# Reading a minibinder's interface with a DUF1818 protein

The surface that concerns us consisted of an exposed strand edge, a neighboring helix and the loop between them. It belonged to a DUF1818 family protein from an unclassified Synechococcus, and a 63-residue minibinder covered it. Every structure and binding effect here, however believable, was computed rather than measured.

The target sequence: MHKGSGWRLGWDPTRSPFVALVGGETWALELTQEEWQAFVQGVQRLQQDMEAIASQLMAEESITLEQTFPALTLIASGSATAWGLYVQLHQGRRGEGFWPADVVPELCQALAQCFQEAL

The starting binder: MLESTLRVRLDSPRIRGRGDRPSSLTATVRPPEAVIELEGDGEEVEIDPEILRLVEALLRRHR

The two are predicted to dock like this:
């Protein structure tokens, strides 16, 4: 289990049916393998997209990137340098979660480390 | 790599709608296709060309 201000991440591939936990201070979602794979890949893609356009957006411009996988939807919204992250699971209880912009950078760093360790 | 659909919405003063008011742009990538749709469906907007290039670059990253 990894934690930071406003976020929590856990990953255990030996568990079933949920291999991961993602959450904030007061909420958490347990993810299946399919949901976890989409979450990790999707957040990294959103971060890369925001980084790619950061120098091209004006301060008063806002952007929303909605990335939809079969298992879940991720929405990054805000400015390219300060955006919040919304997650919605499609199956089961249809859980939802949100990380505000001041939390997202450290969350993304933590996810990047998980991905590198899985390689 | 998992397949996904990307929908982009951009709210900008560089996108001008009716009465020269700021407006928005929406675009969608469903690989291999990409579609750019403007705010208000059928409403004319004026879009700074830099904005169109930015959106196209994002969509290209998802093809």
């Amino acid at each position: 289990m990894h934690k930071g201000s406003g976020w929590r991440l856990g990953w255990d591939p030996t568990r079933s049916p949920f291999v991961a936990l993602v959450g904030g201070e007061t909420w958490a979602l347990e993810l299946t393998q399919e949901e976890w794979q989409a979450f990790v890949q999707g957040v990294q893609r959103l971060q890369q997209d925001m980084e790619a356009i950061a120098s091209q957006l004006m301060a008063e411009e806002s952007i929303t990137l909605e990335q939809t996988f079969p298992a879940l939807t991720l929405i990054a919204s805000g400015s390219a340098t300060a955006w919040g992250l919304y997650v919605q699971l499609h199956q089961g209880r249809r859980g939802e979660g949100f990380w505000p912009a001041d939390v997202v950078p450290e969350l993304c760093q933590a996810l990047a480390q998980c991905f590198q360790e899985a390689l | 790599m998992l397949e996904s659909t990307l929908r982009v919405r951009l709210d900008s003063p560089r996108i001008r709608g009716r009465g020269d008011r700021p407006s928005s742009l929406t675009a969608t990538v469903r690989p291999p296709e990409a579609v750019i749709e403007l705010e208000g469906d059928g409403e004319e907007v004026e879009i700074d060309p830099e904005i169109l290039r930015l959106v196209e670059a994002l969509l290209r990253r998802h093809r």

The binder's first strand paired with the target's edge, backbone to backbone, at S62, T64, E66 and T68. The binder's helix laid L54 and L58 against target I53, while its R61 and H62 reached target D49. This design was our first lead, and each variant carried replacements in whichever binder was the current lead.

## 1. Positions 9, 58 and 61

R to K at position 9, L to Y at position 58 and R to M at position 61 were predicted to destabilize the complex. Y58 gained a hydrogen bond to target D49 but left I53. Uncharged M61 lost the salt bridge to D49 and all other steady contact, a plausible cost.

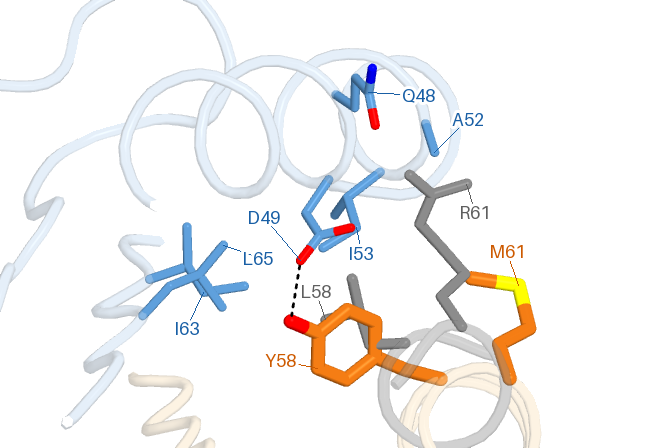
L to Y at position 58 and R to M at position 61 near target D49, I53 and L65, with old side chains gray, new ones orange and target residues blue. In every panel, a dashed line is a polar contact in that particular model; some don't hold up in repeat predictions, and the text doesn't count them.

## 2. Positions 1 and 4

M to Q at position 1 and S to M at position 4 likely left complex formation unaffected, by prediction. M4 gave up serine's hydrogen bond to target Q67 but still rested on F69, suggesting that bond was dispensable.

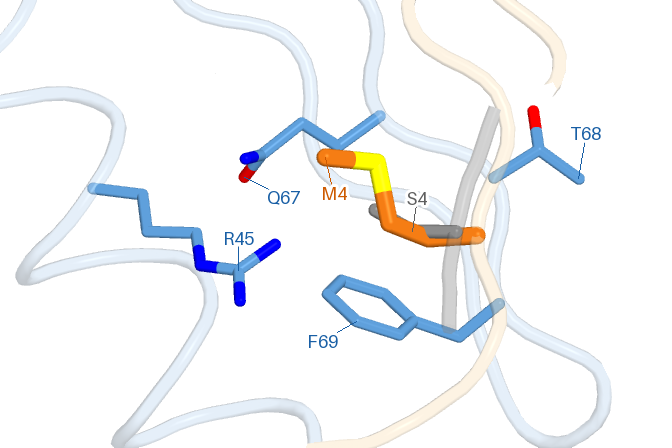
S to M at position 4, beside target Q67 and F69.

## 3. Positions 51 and 54

With I to W at position 51 and L to M at position 54, the binder's modelled grip weakened. Bulky W51 found no lasting partner, while M54 kept leucine's contacts with target I53, Q56 and L57. Elsewhere, binder L10 slipped off target I63, hinting at a disturbed fit.

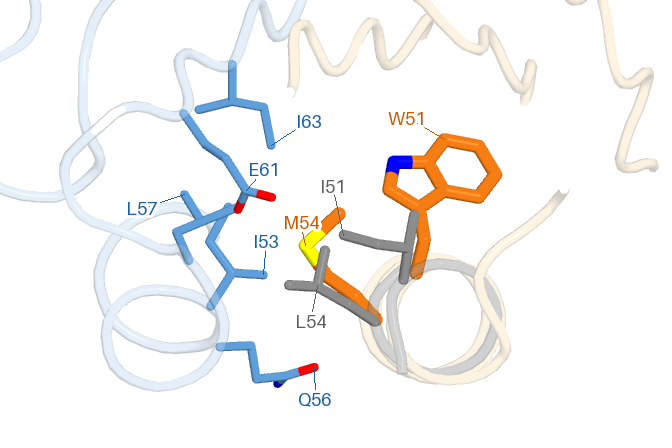
L to M at position 54 and I to W at position 51, near target I53, Q56, L57 and E61.

## 4. Positions 8, 9 and 54

Against the current lead, V to I at position 8, R to Y at position 9 and L to N at position 54 gave a worse prediction. Both strand positions kept their partners. N54 hydrogen-bonded to target Q56 but lost L57, so a polar amide probably suited this greasy patch poorly.

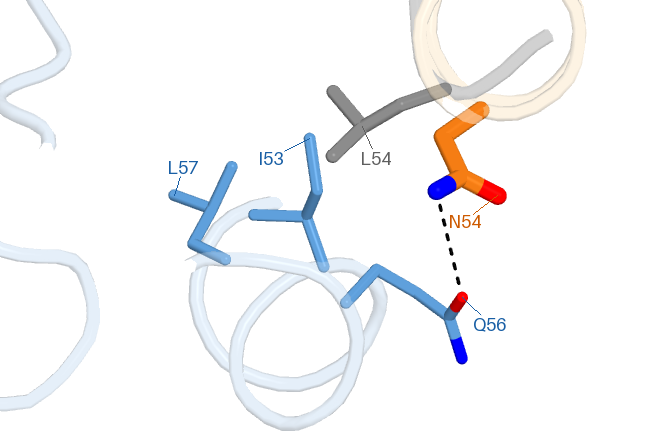
L to N at position 54, facing target I53, Q56 and L57.

## 5. Positions 9, 58 and 61

R to I at position 9, L to V at position 58 and R to W at position 61 destabilized the computed complex. The shorter V58 no longer reached target D49. W61 lay against that aspartate, but could not replace arginine's charge pairing.

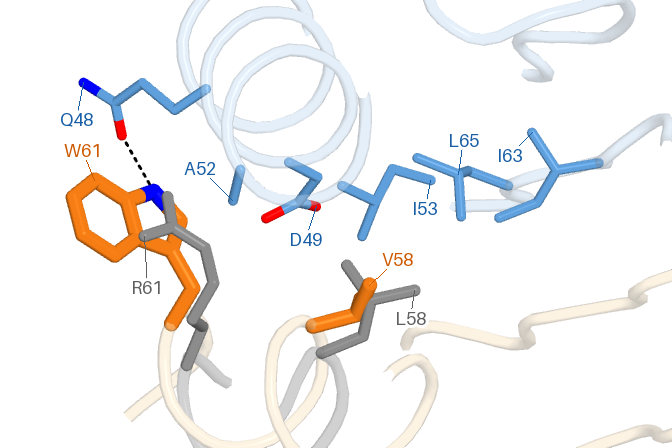
R to W at position 61 and L to V at position 58, near target Q48, D49 and I53.

## 6. Positions 10 and 54

L to I at position 10 and L to I at position 54 were expected to favor complex formation, and this variant became the current lead. Notice that the partners stayed the same: target I63 for I10, and target I53, Q56 and L57 for I54. Isoleucine's branching may have fitted better, but neither replacement was tested alone.

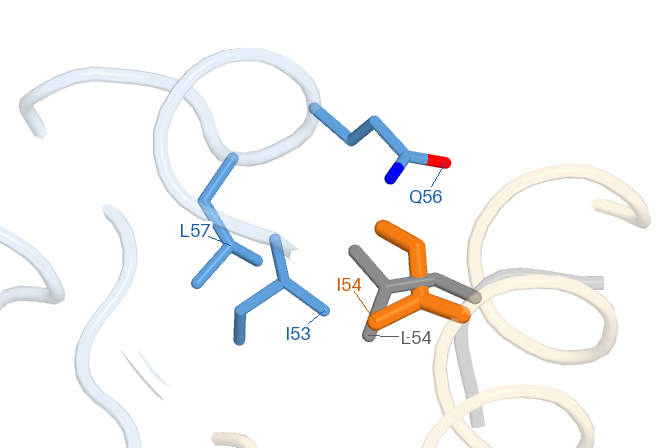
L to I at position 54, facing target I53, Q56 and L57.

## 7. Positions 7, 9 and 61

With R to Y at position 7, R to Q at position 9 and R to P at position 61, the predicted grip was far worse. The strand pairing survived, but P61 lost target Q48, A52 and the D49 salt bridge. Proline lacks a backbone amide hydrogen, so it may also have unsettled the helix.

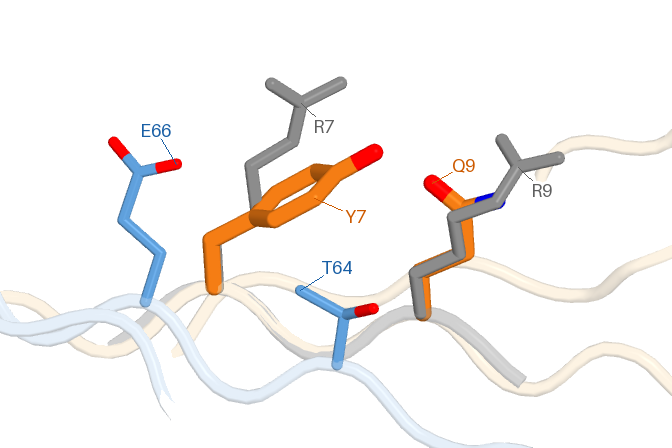
R to Y at position 7 and R to Q at position 9, opposite target T64 and E66.

## 8. Positions 9 and 62

R to T at position 9 and H to F at position 62 were computed to bind worse than the current lead. T9 kept the backbone bond to target T64. F62 leaned on target R45 and Q67, but its nonpolar ring could not hydrogen-bond to D49 as histidine had.

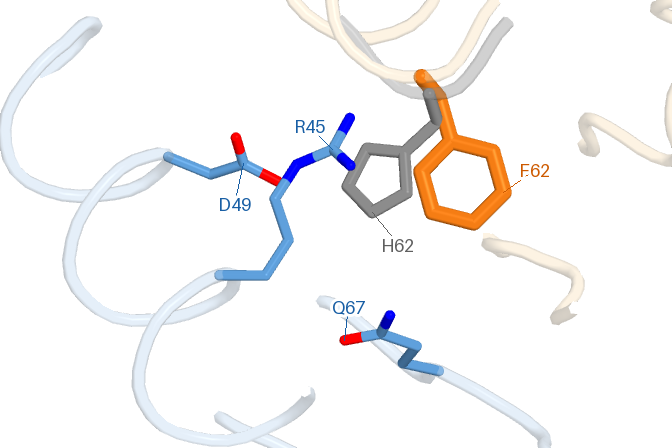
H to F at position 62, among target R45, D49 and Q67.

## 9. Positions 10, 61 and 62

I to N at position 10, R to Q at position 61 and H to Y at position 62 greatly destabilized the modelled complex. Polar N10 only grazed target I63, and Q61 lost the salt bridge, although Y62 still bonded to D49. Contacts around the target's loop also shifted, perhaps because strand and helix had loosened together.

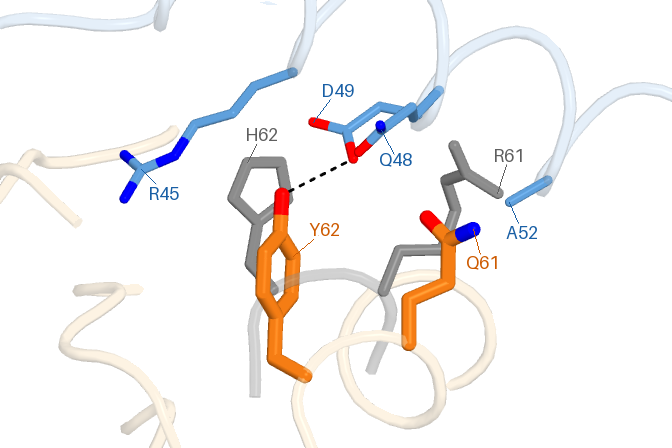
R to Q at position 61 and H to Y at position 62 near target R45, D49 and A52, with the old binder laid onto the new pose.

## 10. Positions 1 and 11

M to P at position 1 and D to T at position 11 were predicted to leave complex formation about as favorable. Position 1 stayed peripheral. T11 lost a side-chain hydrogen bond to target S62 but kept the backbone pairing, which apparently sufficed.

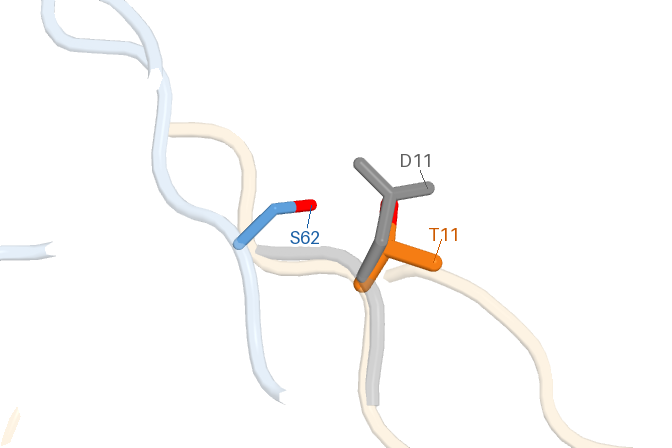
D to T at position 11, opposite target S62.

## 11. Positions 3, 9 and 62

With E to S at position 3, R to Y at position 9 and H to S at position 62, the binder was expected to grip worse. Position 3 remained marginal, and Y9 added contact with target T64. Little S62 bonded to target R45 instead of D49, possibly a poor trade.

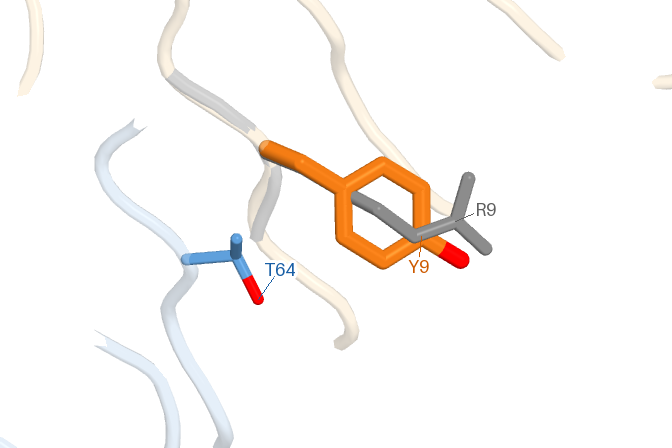
R to Y at position 9, opposite target T64.

## 12. Positions 5 and 9

T to V at position 5 and R to T at position 9 roughly matched the current lead in predicted binding, and were not adopted. Backbone bonds to target T68 and T64 persisted, as we might expect from residues comfortable in strands.

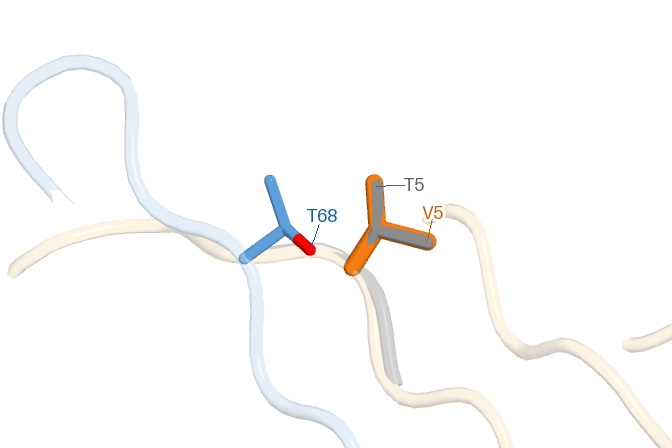
T to V at position 5, opposite target T68.

## 13. Positions 5, 26 and 34

T to V at position 5, T to I at position 26 and A to G at position 34 stabilized the computed complex, and all were carried forward. V5 kept the backbone bond to target T68, while positions 26 and 34 had no stable partner on the target before or after. The contacts did not explain the gain.

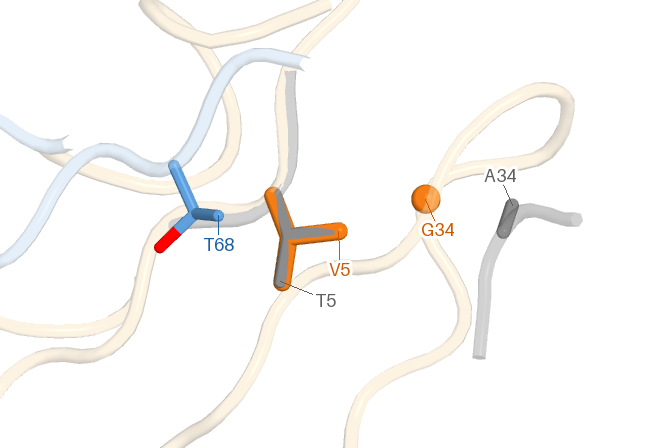
T to V at position 5 and A to G at position 34, shown with target T68.

## 14. Positions 1 and 9

M to P at position 1 and R to T at position 9 were predicted to disfavor complex formation, though each had appeared in a neutral variant. Their own contacts hardly changed. Target R45 exchanged its bond with binder R61 for bonds with L2 and S4, but the cause of the decline remained unclear.

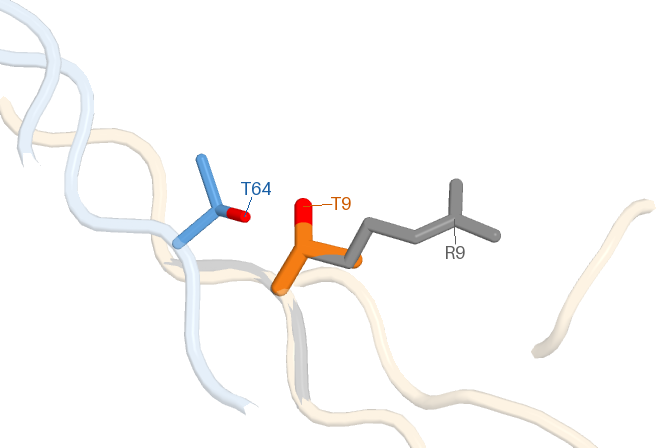
R to T at position 9, opposite target T64.

## 15. Positions 42, 57 and 62

With G to E at position 42, A to L at position 57 and H to F at position 62, the modelled grip weakened sharply. E42 sat in a loop off the interface, L57 newly met target Q56, and F62 merely brushed R45, much as histidine did in this lead. Losing a flexible glycine or crowding the helix may have mattered, but the contacts did not settle it.

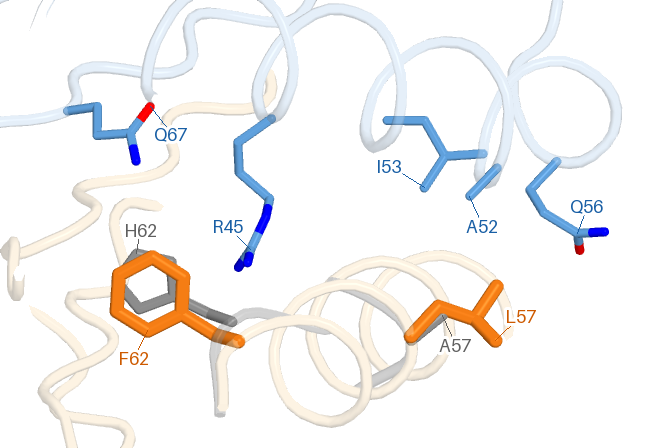
H to F at position 62 and A to L at position 57, near target R45, A52 and Q56.

## 16. Positions 9 and 57

Compared with the current lead, R to T at position 9 and A to L at position 57 lowered the expected affinity. T9 kept its strand pairing, and binder L57 now pressed on target A52. Once again, extra contact from this helix position came without an overall gain.

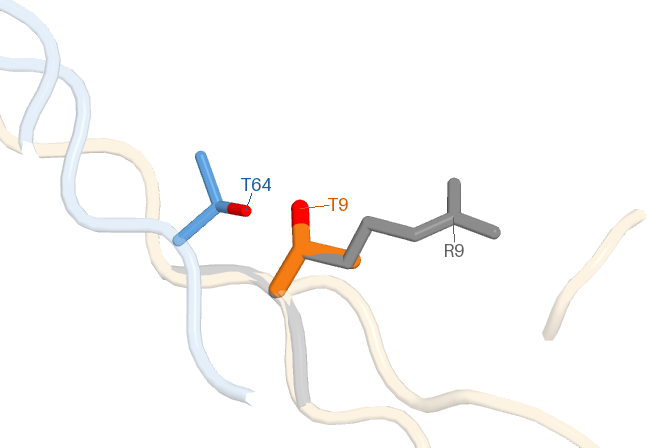
R to T at position 9, beside target T64.

## 17. Positions 5, 10 and 62

V to Q at position 5, I to L at position 10 and H to Q at position 62 strongly destabilized the predicted complex. Yet Q5 kept its backbone bond, L10 added target L57, and Q62 bonded to target D49. Contacts offered no explanation, though removing two beta-branched residues may have made the strand less stable.

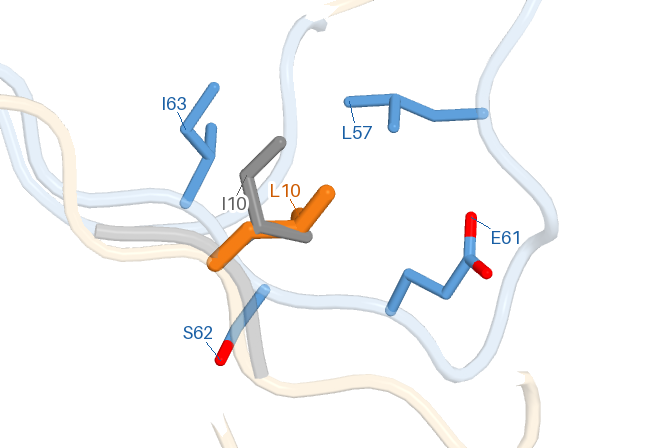
I to L at position 10, near target L57 and I63.

## 18. Positions 2, 9 and 51

L to W at position 2, R to L at position 9 and I to K at position 51 were computed to disfavor complex formation heavily. The larger W2 reached target E34 but stopped packing against Q41, while L9 added contact with T64. K51 formed a salt bridge with target E61, and binder R14 lost its bonds to both E61 and Q56. The lysine may have displaced a more useful partner.

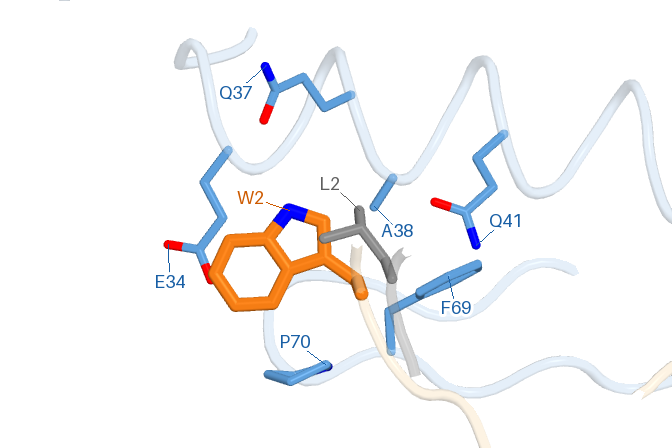
L to W at position 2, among target E34, Q37, A38, Q41 and F69.

## What this target wanted

The best design was variant 13, predicted to bind far better than the start and modelled with a confident interface. It carried L to I at positions 10 and 54, T to V at position 5, T to I at position 26 and A to G at position 34.

Its sequence: MLESVLRVRIDSPRIRGRGDRPSSLIATVRPPEGVIELEGDGEEVEIDPEILRIVEALLRRHR

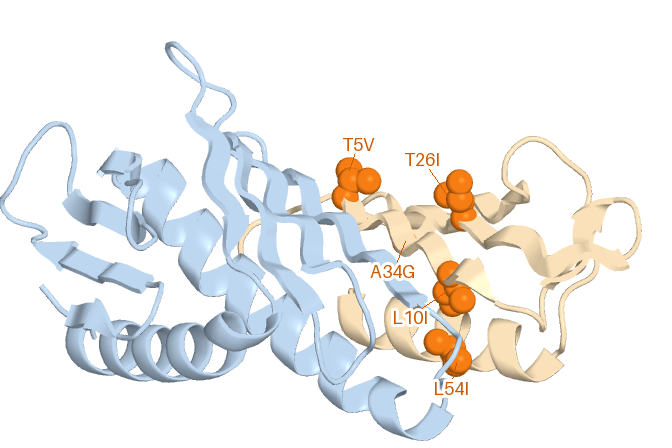
The whole final complex, with the target pale blue, the binder pale orange and side chains that differ from the start as orange spheres.

So what did the predictions favor? First came a strand whose backbone at positions 5, 7, 9 and 11 paired with target T68, E66, T64 and S62. Next came medium-sized aliphatic side chains: binder L2 against target A38 and F69, V8 and I10 against I63, and I54 and L58 against I53. Arginines flanked that patch, with binder R14 pairing with target E61 and binder R61 with target D49.

Because replacements came in groups, the warnings remained inferences. Every variant that replaced R61 or H62 fared worse, even though H62 made little contact in the final model. The predictions also argued against polar residues at positions 10 and 54, extra bulk at positions 2, 51 and 57, and a positive charge competing with R14. They favored a binder that kept its strand pairing and arginine anchors, with compact, branched hydrophobic side chains in between.